Designing a minibinder against a muconolactone isomerase domain-containing protein

The surface this binder covers is formed mainly by helices, with neighbouring strands and loops, on a bacterial muconolactone isomerase domain-containing protein.

Target sequence: MLVMGIFKLRKPAGMSDKEFYTVWQKESEAAMEAVRQGAIKAVWKAAGNPWVIAVIDVGSGDDIDHALQGLPIWRMGYQQMVESIEWIPLRPYENWAEDLKRLAAEAA

The starting design is a helical minibinder of 70 residues: DEEEELLYFFIVTFIFIALRAAAEDGDDGADSERARRLVRRALEAIRRLPPDLREYYLRLIERYRRRHLS

Predicted starting complex, target first:
């Protein structure tokens, strides 16, 4: 099952810009290597917002929590840098296109 | 070192997530080739982990191979 995670980061009160960006840098290096290795489908930085968008293929909802537990941000104890996470399940668009053929026929 | 261990623990974690997802997609031949590549990459990453974690993840990868790739 494909899921999209939107990680909305925020610098905690009392954290310096240097510490905030240093931790994010370590996370970014891990994410890029995971994409190269095929363990993560894709990663983007939202332009104009402090958000990271990742697409992963998971076997169940359990794997979402396992993914969080493996992140450098989580392992280093910087969970407070992540203000919120929105998880959006995804379908291959081809599968939706097949549904649309049926739905259009039924609506006629 | 500590930074390297964080990286490879992250890589191993996400490889196992991808392997579990591949197992749920069934036993397609293309899925088997992708799963075998991921197993090889997991084995490479596991070597970079501390000894206790290495043994733990080696047992998990062998269980995966027996169940899904034999």

All structures and binding effects here are computed, not measured. Each mutant is made from and compared with the incumbent, the best design so far. Changes are always in the binder, which begins without a reliable placement on the target.

Problem: Is predicted binding weaker or stronger with arginine 20 to tyrosine in the first helix and leucine 38 to isoleucine in the second? Neither original residue has dependable contacts.

Solution: Weaker. The mutant also lacks a reliable placement, so contacts cannot explain the result. The starting design stays.

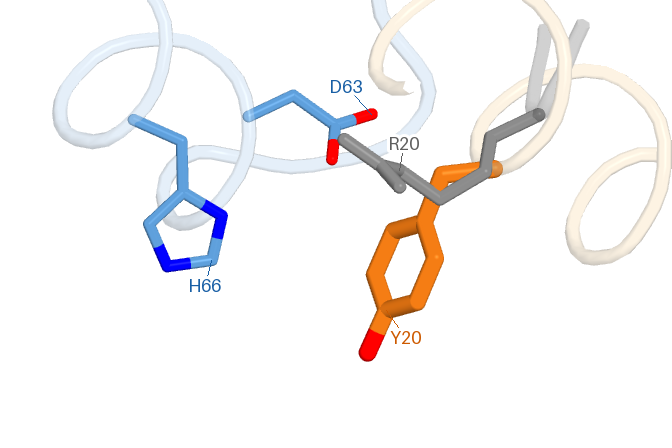
Arginine 20 to tyrosine near target Asp63 and His66, with the old side chain gray, the new one orange and target residues blue. Only one of the repeated predictions is pictured each time, with dashes for its possible hydrogen bonds; the text counts only contacts that most of the models share.

Problem: Is modelled binding worse or better with leucine 7 to arginine and isoleucine 11 to valine? Both sit in the first helix, without established partners.

Solution: Better, and both changes are kept. The binder now has a defined placement: Arg7 forms a salt bridge with target Glu29 and lies against Ala30 and Glu33, while Val11 meets target Glu33, Ala34 and Gln37. A positive charge plausibly suits this acidic stretch, and a smaller branched side chain may fit more closely, but their contributions cannot be separated.

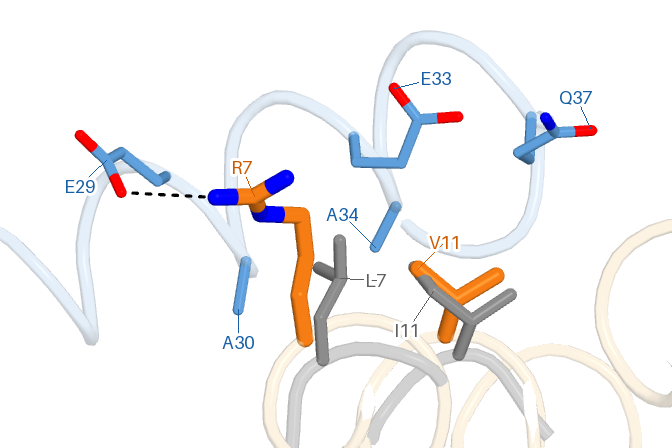
Leucine 7 to arginine and isoleucine 11 to valine, with target Glu29, Ala30, Glu33, Ala34 and Gln37.

Problem: Do tyrosine 8 to phenylalanine and phenylalanine 10 to tryptophan improve or worsen predicted binding? In the first helix, Tyr8 hydrogen-bonds to target Glu33, and Phe10 nestles among target Ala30, Ala31, Ile40, Leu71 and Pro72.

Solution: They worsen it greatly, and the placement becomes uncertain. Losing the hydrogen-bonding hydroxyl, crowding a nonpolar pocket with a larger ring, or both could be responsible.

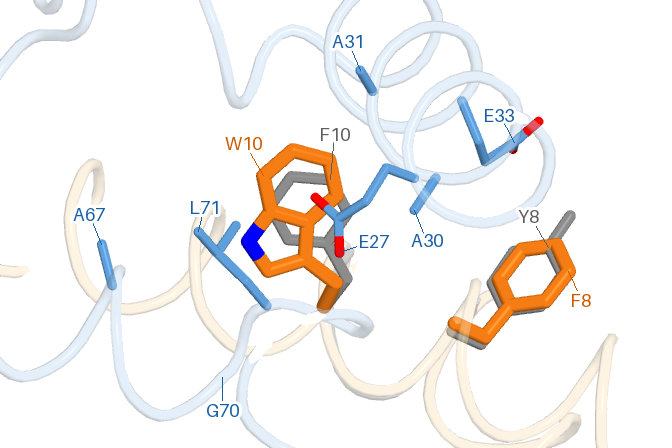
Tyrosine 8 to phenylalanine and phenylalanine 10 to tryptophan, with target Ala30, Ala31, Glu33 and Leu71.

Problem: How does a mutant with tyrosine 8 to asparagine and arginine 41 to asparagine compare with the incumbent? Tyr8 contacts target Glu33, while Arg41, in the second helix, hydrogen-bonds to the target backbone at Arg36 and Gln37.

Solution: It is predicted to underperform, and its contacts cannot be trusted. Asparagine at position 8 may be too short to reach target Glu33, though neither change is tested alone.

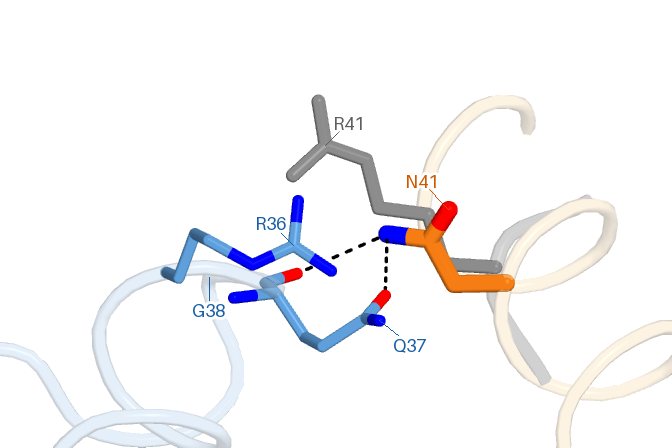
Arginine 41 to asparagine, with target Arg36, Gln37 and Gly38.

Problem: In what direction, if any, does valine 11 to alanine move computed binding? Val11 rests against target Glu33, Ala34 and Gln37.

Solution: Sharply downward, with no clear binding arrangement left. Valine's two extra methyl groups probably fill space against the target helix that alanine leaves empty.

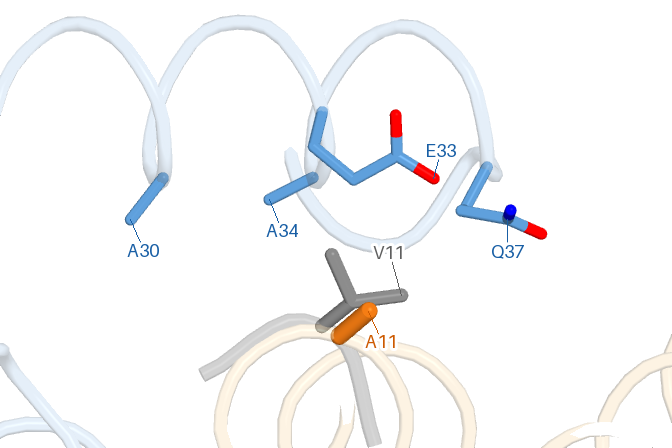
Valine 11 to alanine, with target Ala30, Glu33, Ala34 and Gln37.

Problem: Does phenylalanine 9 to leucine hurt predicted binding? This first-helix ring lies against target Gly70 and Arg75.

Solution: Yes, it hurts, and the binder's position becomes doubtful. In this incumbent, leucine may sit less comfortably beside target Arg75 than a flat ring does, which need not mean that a ring is required.

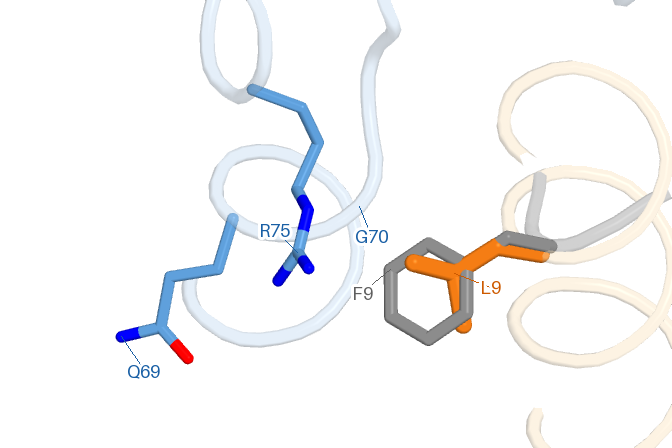
Phenylalanine 9 to leucine, with target Gln69, Gly70 and Arg75.

Problem: Is the binder expected to be weaker or stronger with arginine 20 to alanine? Arg20 forms a salt bridge with target Asp63.

Solution: Much weaker in the prediction, with no settled placement. Alanine has neither the charge nor the reach to pair with an aspartate, so the lost bridge is the likely cause.

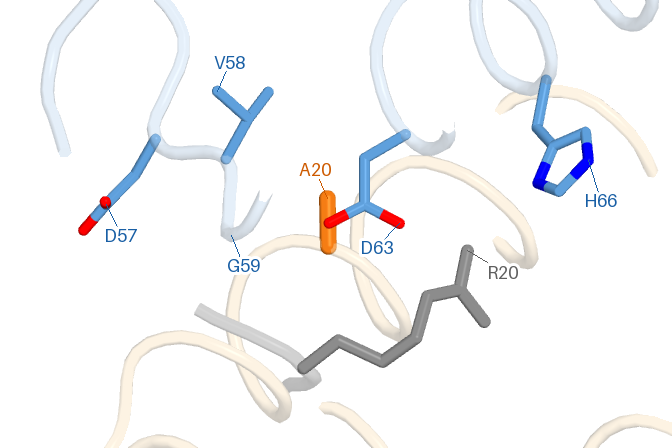
Arginine 20 to alanine, with target Val58, Asp63 and His66.

Problem: Is modelled binding worse or better with arginine 20 to proline, which replaces the same partner of target Asp63?

Solution: Far worse, and no trustworthy interface emerges. Proline cannot form the salt bridge and may also distort the helix, although the alanine result suggests that losing arginine is damaging enough.

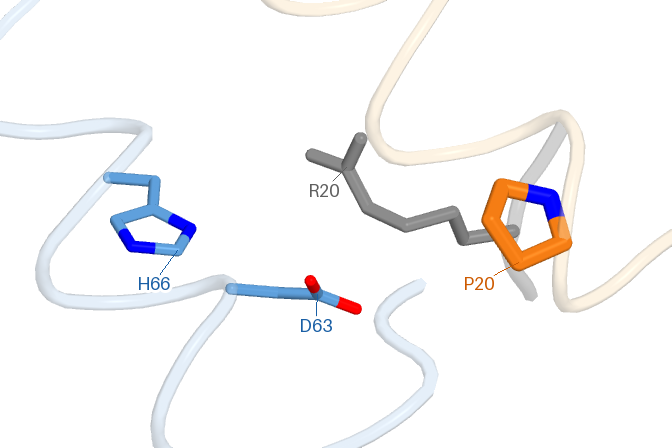
Arginine 20 to proline, with target Asp63 and His66.

Problem: Do phenylalanine 10 to glutamine and glutamate 24 to valine improve or worsen predicted binding? Phe10 occupies the nonpolar pocket, and Glu24, late in the first helix, touches target Gly59.

Solution: They worsen it severely, leaving the placement unresolved. A polar amide is probably a poor substitute for the ring, though Val24 may share the blame.

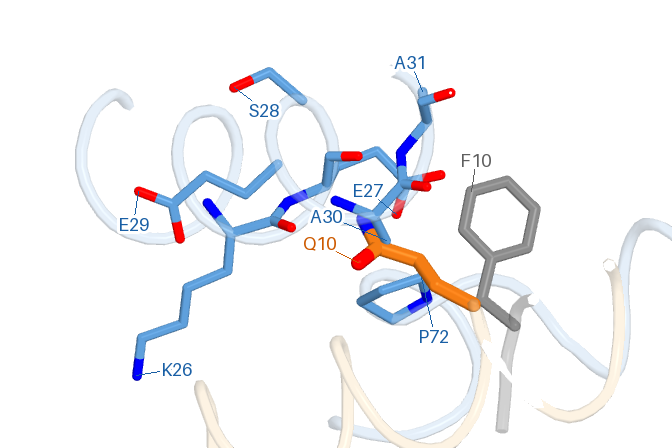
Phenylalanine 10 to glutamine, overlaid on the incumbent's pose, with target Ala30, Ala31 and Pro72.

Problem: How does pairing phenylalanine 10 to tyrosine with glutamate 24 to leucine compare with the incumbent? The old residues again touch the target's pocket and Gly59.

Solution: It is predicted to fall far short, with no dependable contacts. Tyrosine's hydroxyl may be costly to bury among nonpolar groups, but an effect of Leu24 cannot be excluded.

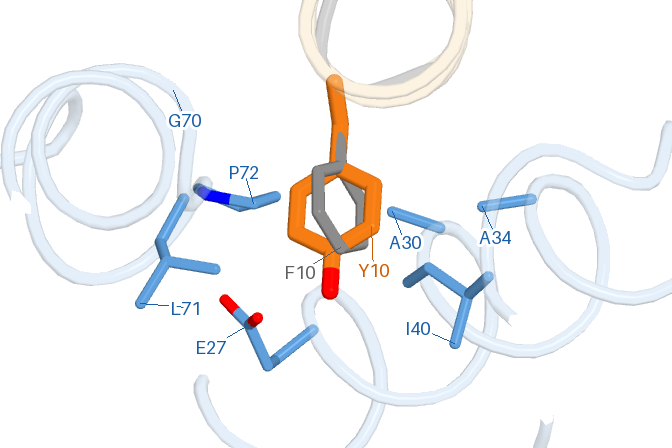
Phenylalanine 10 to tyrosine, with target Ala30, Ile40, Leu71 and Pro72.

Problem: Which way, if any, does phenylalanine 14 to methionine move computed binding? Midway along the first helix, Phe14 presses against target Ile40, Ile56, Ala67 and Leu71.

Solution: Strongly upward, making this the incumbent. Met14 keeps all those partners except Leu71. Binder Phe10 trades target Ala31 for Gly70, binder Thr13 eases off Gly70, and binder Arg41 loses its hydrogen bond to the target's Gln37 backbone. These contacts alone do not explain the gain; flexible methionine may let the helix seat better than a rigid ring allows.

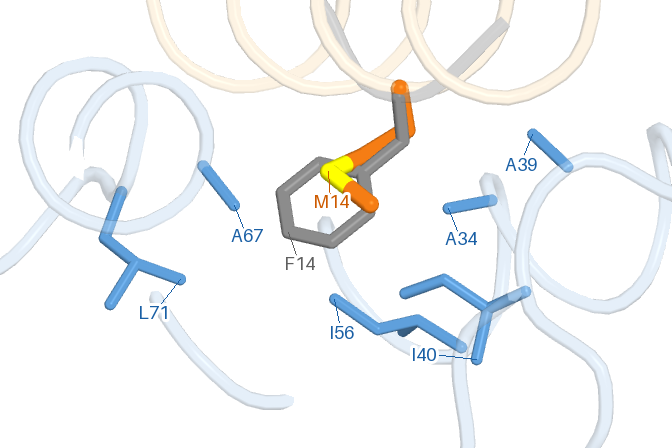
Phenylalanine 14 to methionine, with target Ile40, Ile56, Ala67 and Leu71.

Problem: Do phenylalanine 9 to leucine and phenylalanine 10 to tyrosine hurt predicted binding? Phe9 touches target Gly70 and Arg75; Phe10 now touches target Ala30, Ala34, Ile40, Gly70, Leu71 and Pro72.

Solution: Yes, badly. Leu9 keeps only target Arg75, while Tyr10 keeps every neighbour. A buried hydroxyl would fit both poor results with Tyr10, though neither isolates it.

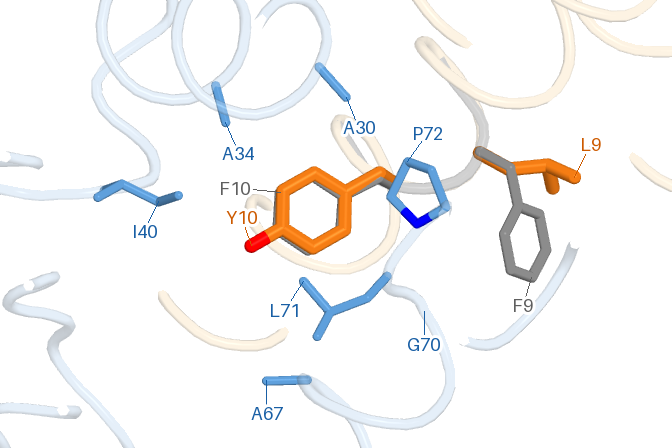
Phenylalanine 9 to leucine and phenylalanine 10 to tyrosine, with target Ala30, Ile40, Gly70 and Leu71.

Problem: Is predicted binding weaker or stronger with alanine 21 to glycine and aspartate 31 to asparagine? Ala21, in the first helix, meets target Asp57 and Val58; Asp31, in the second, has no consistent partner.

Solution: Neither, so the incumbent stays. Gly21 only grazes target Asp57, Val58 and Gly59, and Asn31 finds no lasting contact. The alanine methyl group seems to contribute little.

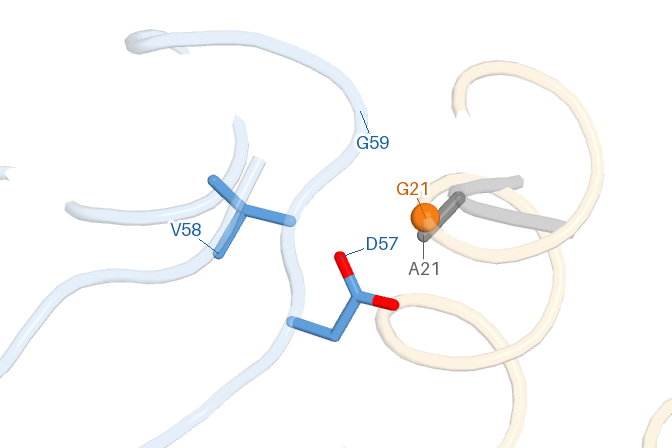
Alanine 21 to glycine, with target Asp57, Val58 and Gly59.

Problem: How does a mutant with arginine 7 to glutamine and arginine 41 to lysine compare with the incumbent? Arg7 pairs with target Glu29, and Arg41 leans on target Gln37.

Solution: It is expected to underperform. Gln7 still lies against target Glu29, Ala30 and Glu33 but makes no salt bridge, and Lys41 scarcely reaches target Gln37. Either loss could matter.

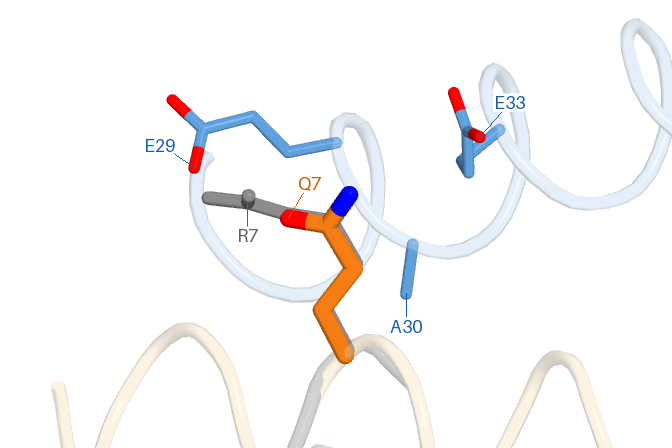
Arginine 7 to glutamine, with target Glu29, Ala30 and Glu33.

Problem: In what direction, if any, do valine 11 to isoleucine and isoleucine 17 to valine move modelled binding? Val11 touches target Glu33, Ala34 and Gln37; Ile17, on the same helix, touches target Val58, Asp63, His66 and Ala67.

Solution: Steeply downward. Ile11 loses target Gln37, and Val17 loses target His66 and Ala67. Binder Arg7 also loses its packing against target Glu29 and Glu33, and binder Tyr8 its hydrogen bond. Extra bulk at 11 may push the helix away, while the shorter residue at 17 may leave a gap.

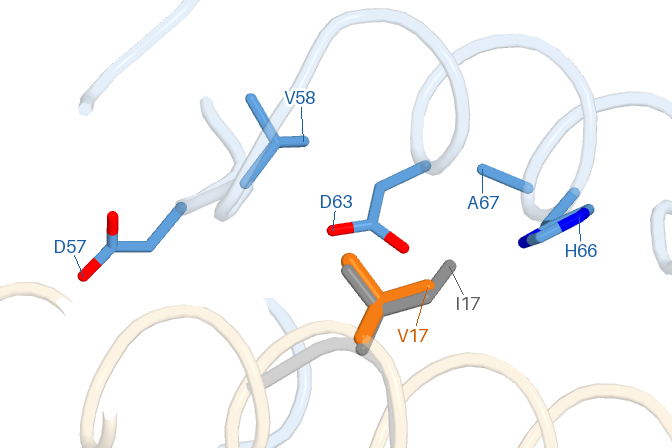
Isoleucine 17 to valine, with target Val58, Asp63, His66 and Ala67.

Problem: Do isoleucine 15 to leucine and alanine 21 to glycine hurt predicted binding? In the first helix, Ile15 brushes target Ala39, and Ala21 meets target Asp57 and Val58.

Solution: No, it is essentially unchanged, and neither change is kept. Leu15 settles against target Ala39 while Gly21 loosens its contacts. Binder Leu6 and Ala18 gain target Pro72 and Ala39 respectively, and binder Arg34 forms a salt bridge with target Asp57. Added contacts evidently do not guarantee a predicted gain.

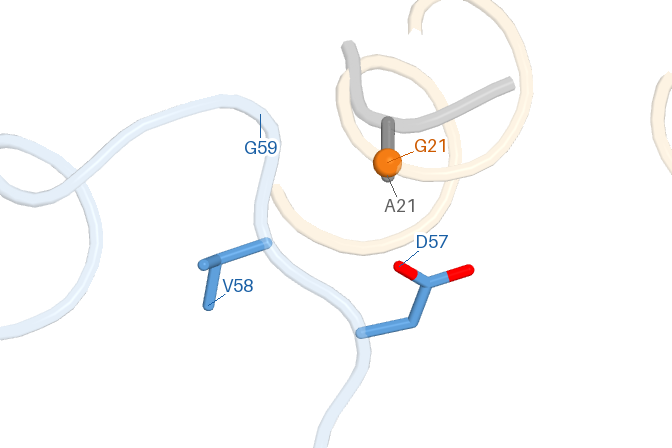
Alanine 21 to glycine beside target Asp57, Val58 and Gly59.

Problem: Is computed binding weaker or stronger with glutamate 3 to aspartate and arginine 41 to asparagine? Glu3, early in the first helix, forms a salt bridge with target Lys26 but lies near target Glu29. Arg41 rests on target Gln37.

Solution: Stronger, and both changes carry forward. The shorter Asp3 keeps the bridge without the close like charge, and Asn41 hydrogen-bonds to both the backbone and side chain of target Gln37. Reduced repulsion, the new bonds or both may explain the gain.

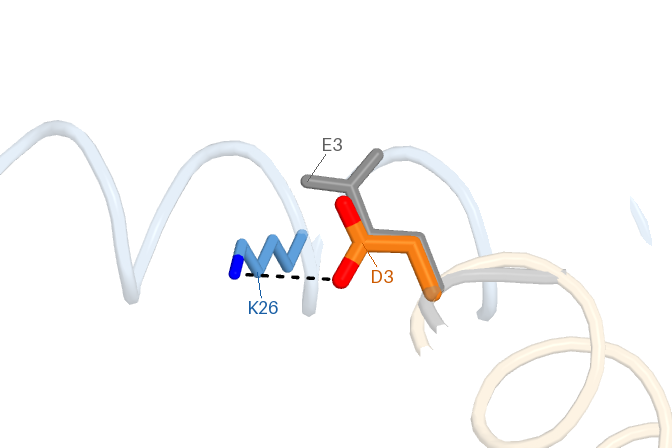
Glutamate 3 to aspartate, with target Lys26.

Problem: Is predicted binding worse or better with alanine 21 to glycine and glutamate 55 to arginine? Ala21 touches target Asp57 and Val58; Glu55, in the third helix, has no regular partner.

Solution: Neither, and the incumbent stands. Gly21 skims the surface, and Arg55 makes no persistent contact. Binder Ala18 gains target Ala39 while binder Met14 loses target Ile40, shifts that may offset each other.

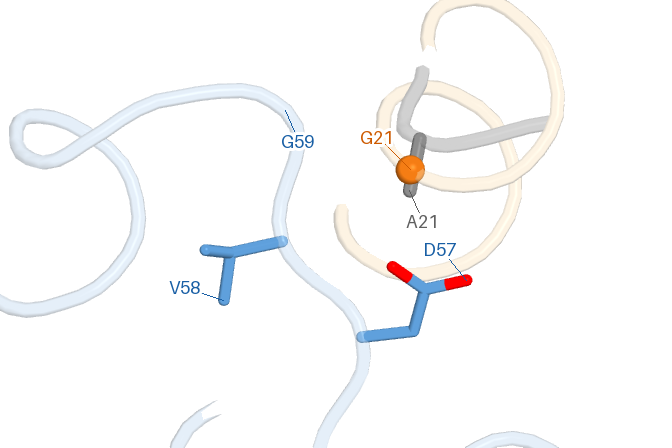
Alanine 21 to glycine near target Asp57, Val58 and Gly59.

Problem: Do phenylalanine 9 to serine and threonine 13 to isoleucine improve or worsen modelled binding? Phe9 lies against target Gly70 and Arg75; Thr13, a turn along, lightly touches target His66 and Gly70.

Solution: Neither; the pair looks neutral and is not kept. Ser9 only brushes target Arg75, Ile13 grazes target His66, Gly70 and Arg75, and binder Met14 loses target Ile40. The ring may be dispensable here, or Ile13 may compensate; the contacts do not settle which.

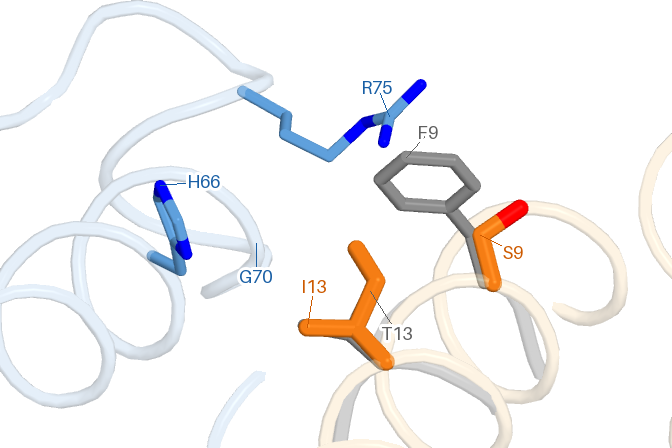
Phenylalanine 9 to serine and threonine 13 to isoleucine, with target His66, Gly70 and Arg75.

The best design combines glutamate 3 to aspartate, leucine 7 to arginine, isoleucine 11 to valine, phenylalanine 14 to methionine and arginine 41 to asparagine. It has a confidently modelled interface and is predicted to bind far better than the start.

Final sequence: DEDEELRYFFVVTMIFIALRAAAEDGDDGADSERARRLVRNALEAIRRLPPDLREYYLRLIERYRRRHLS

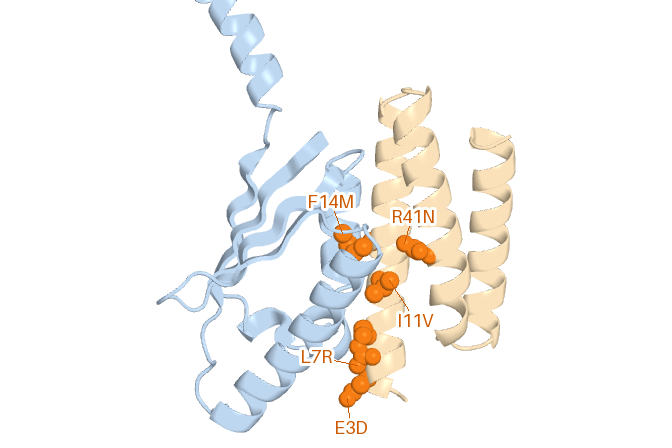
The final complex, with the target pale blue, the binder pale orange and side chains that differ from the start as orange spheres.

The predictions favor a binder whose first helix carries a carefully sized nonpolar face: phenylalanine at 10, valine at 11, flexible methionine at 14 and isoleucine at 17. Around it they favor complementary polar groups, with binder Asp3, Arg7 and Arg20 pairing with target Lys26, Glu29 and Asp63, and binder Tyr8 and Asn41 hydrogen-bonding to target Glu33 and Gln37.

Binder positions 15, 21, 31 and 55 appear to tolerate the changes tried, while position 9 gives mixed results. Single changes argue most clearly against shrinking Val11, removing Arg20 or restoring the ring at 14. Paired changes suggest also avoiding larger or more polar residues at 10, extra bulk at 11, a shorter side chain at 17, and loss of the charge at 7 or the hydroxyl at 8.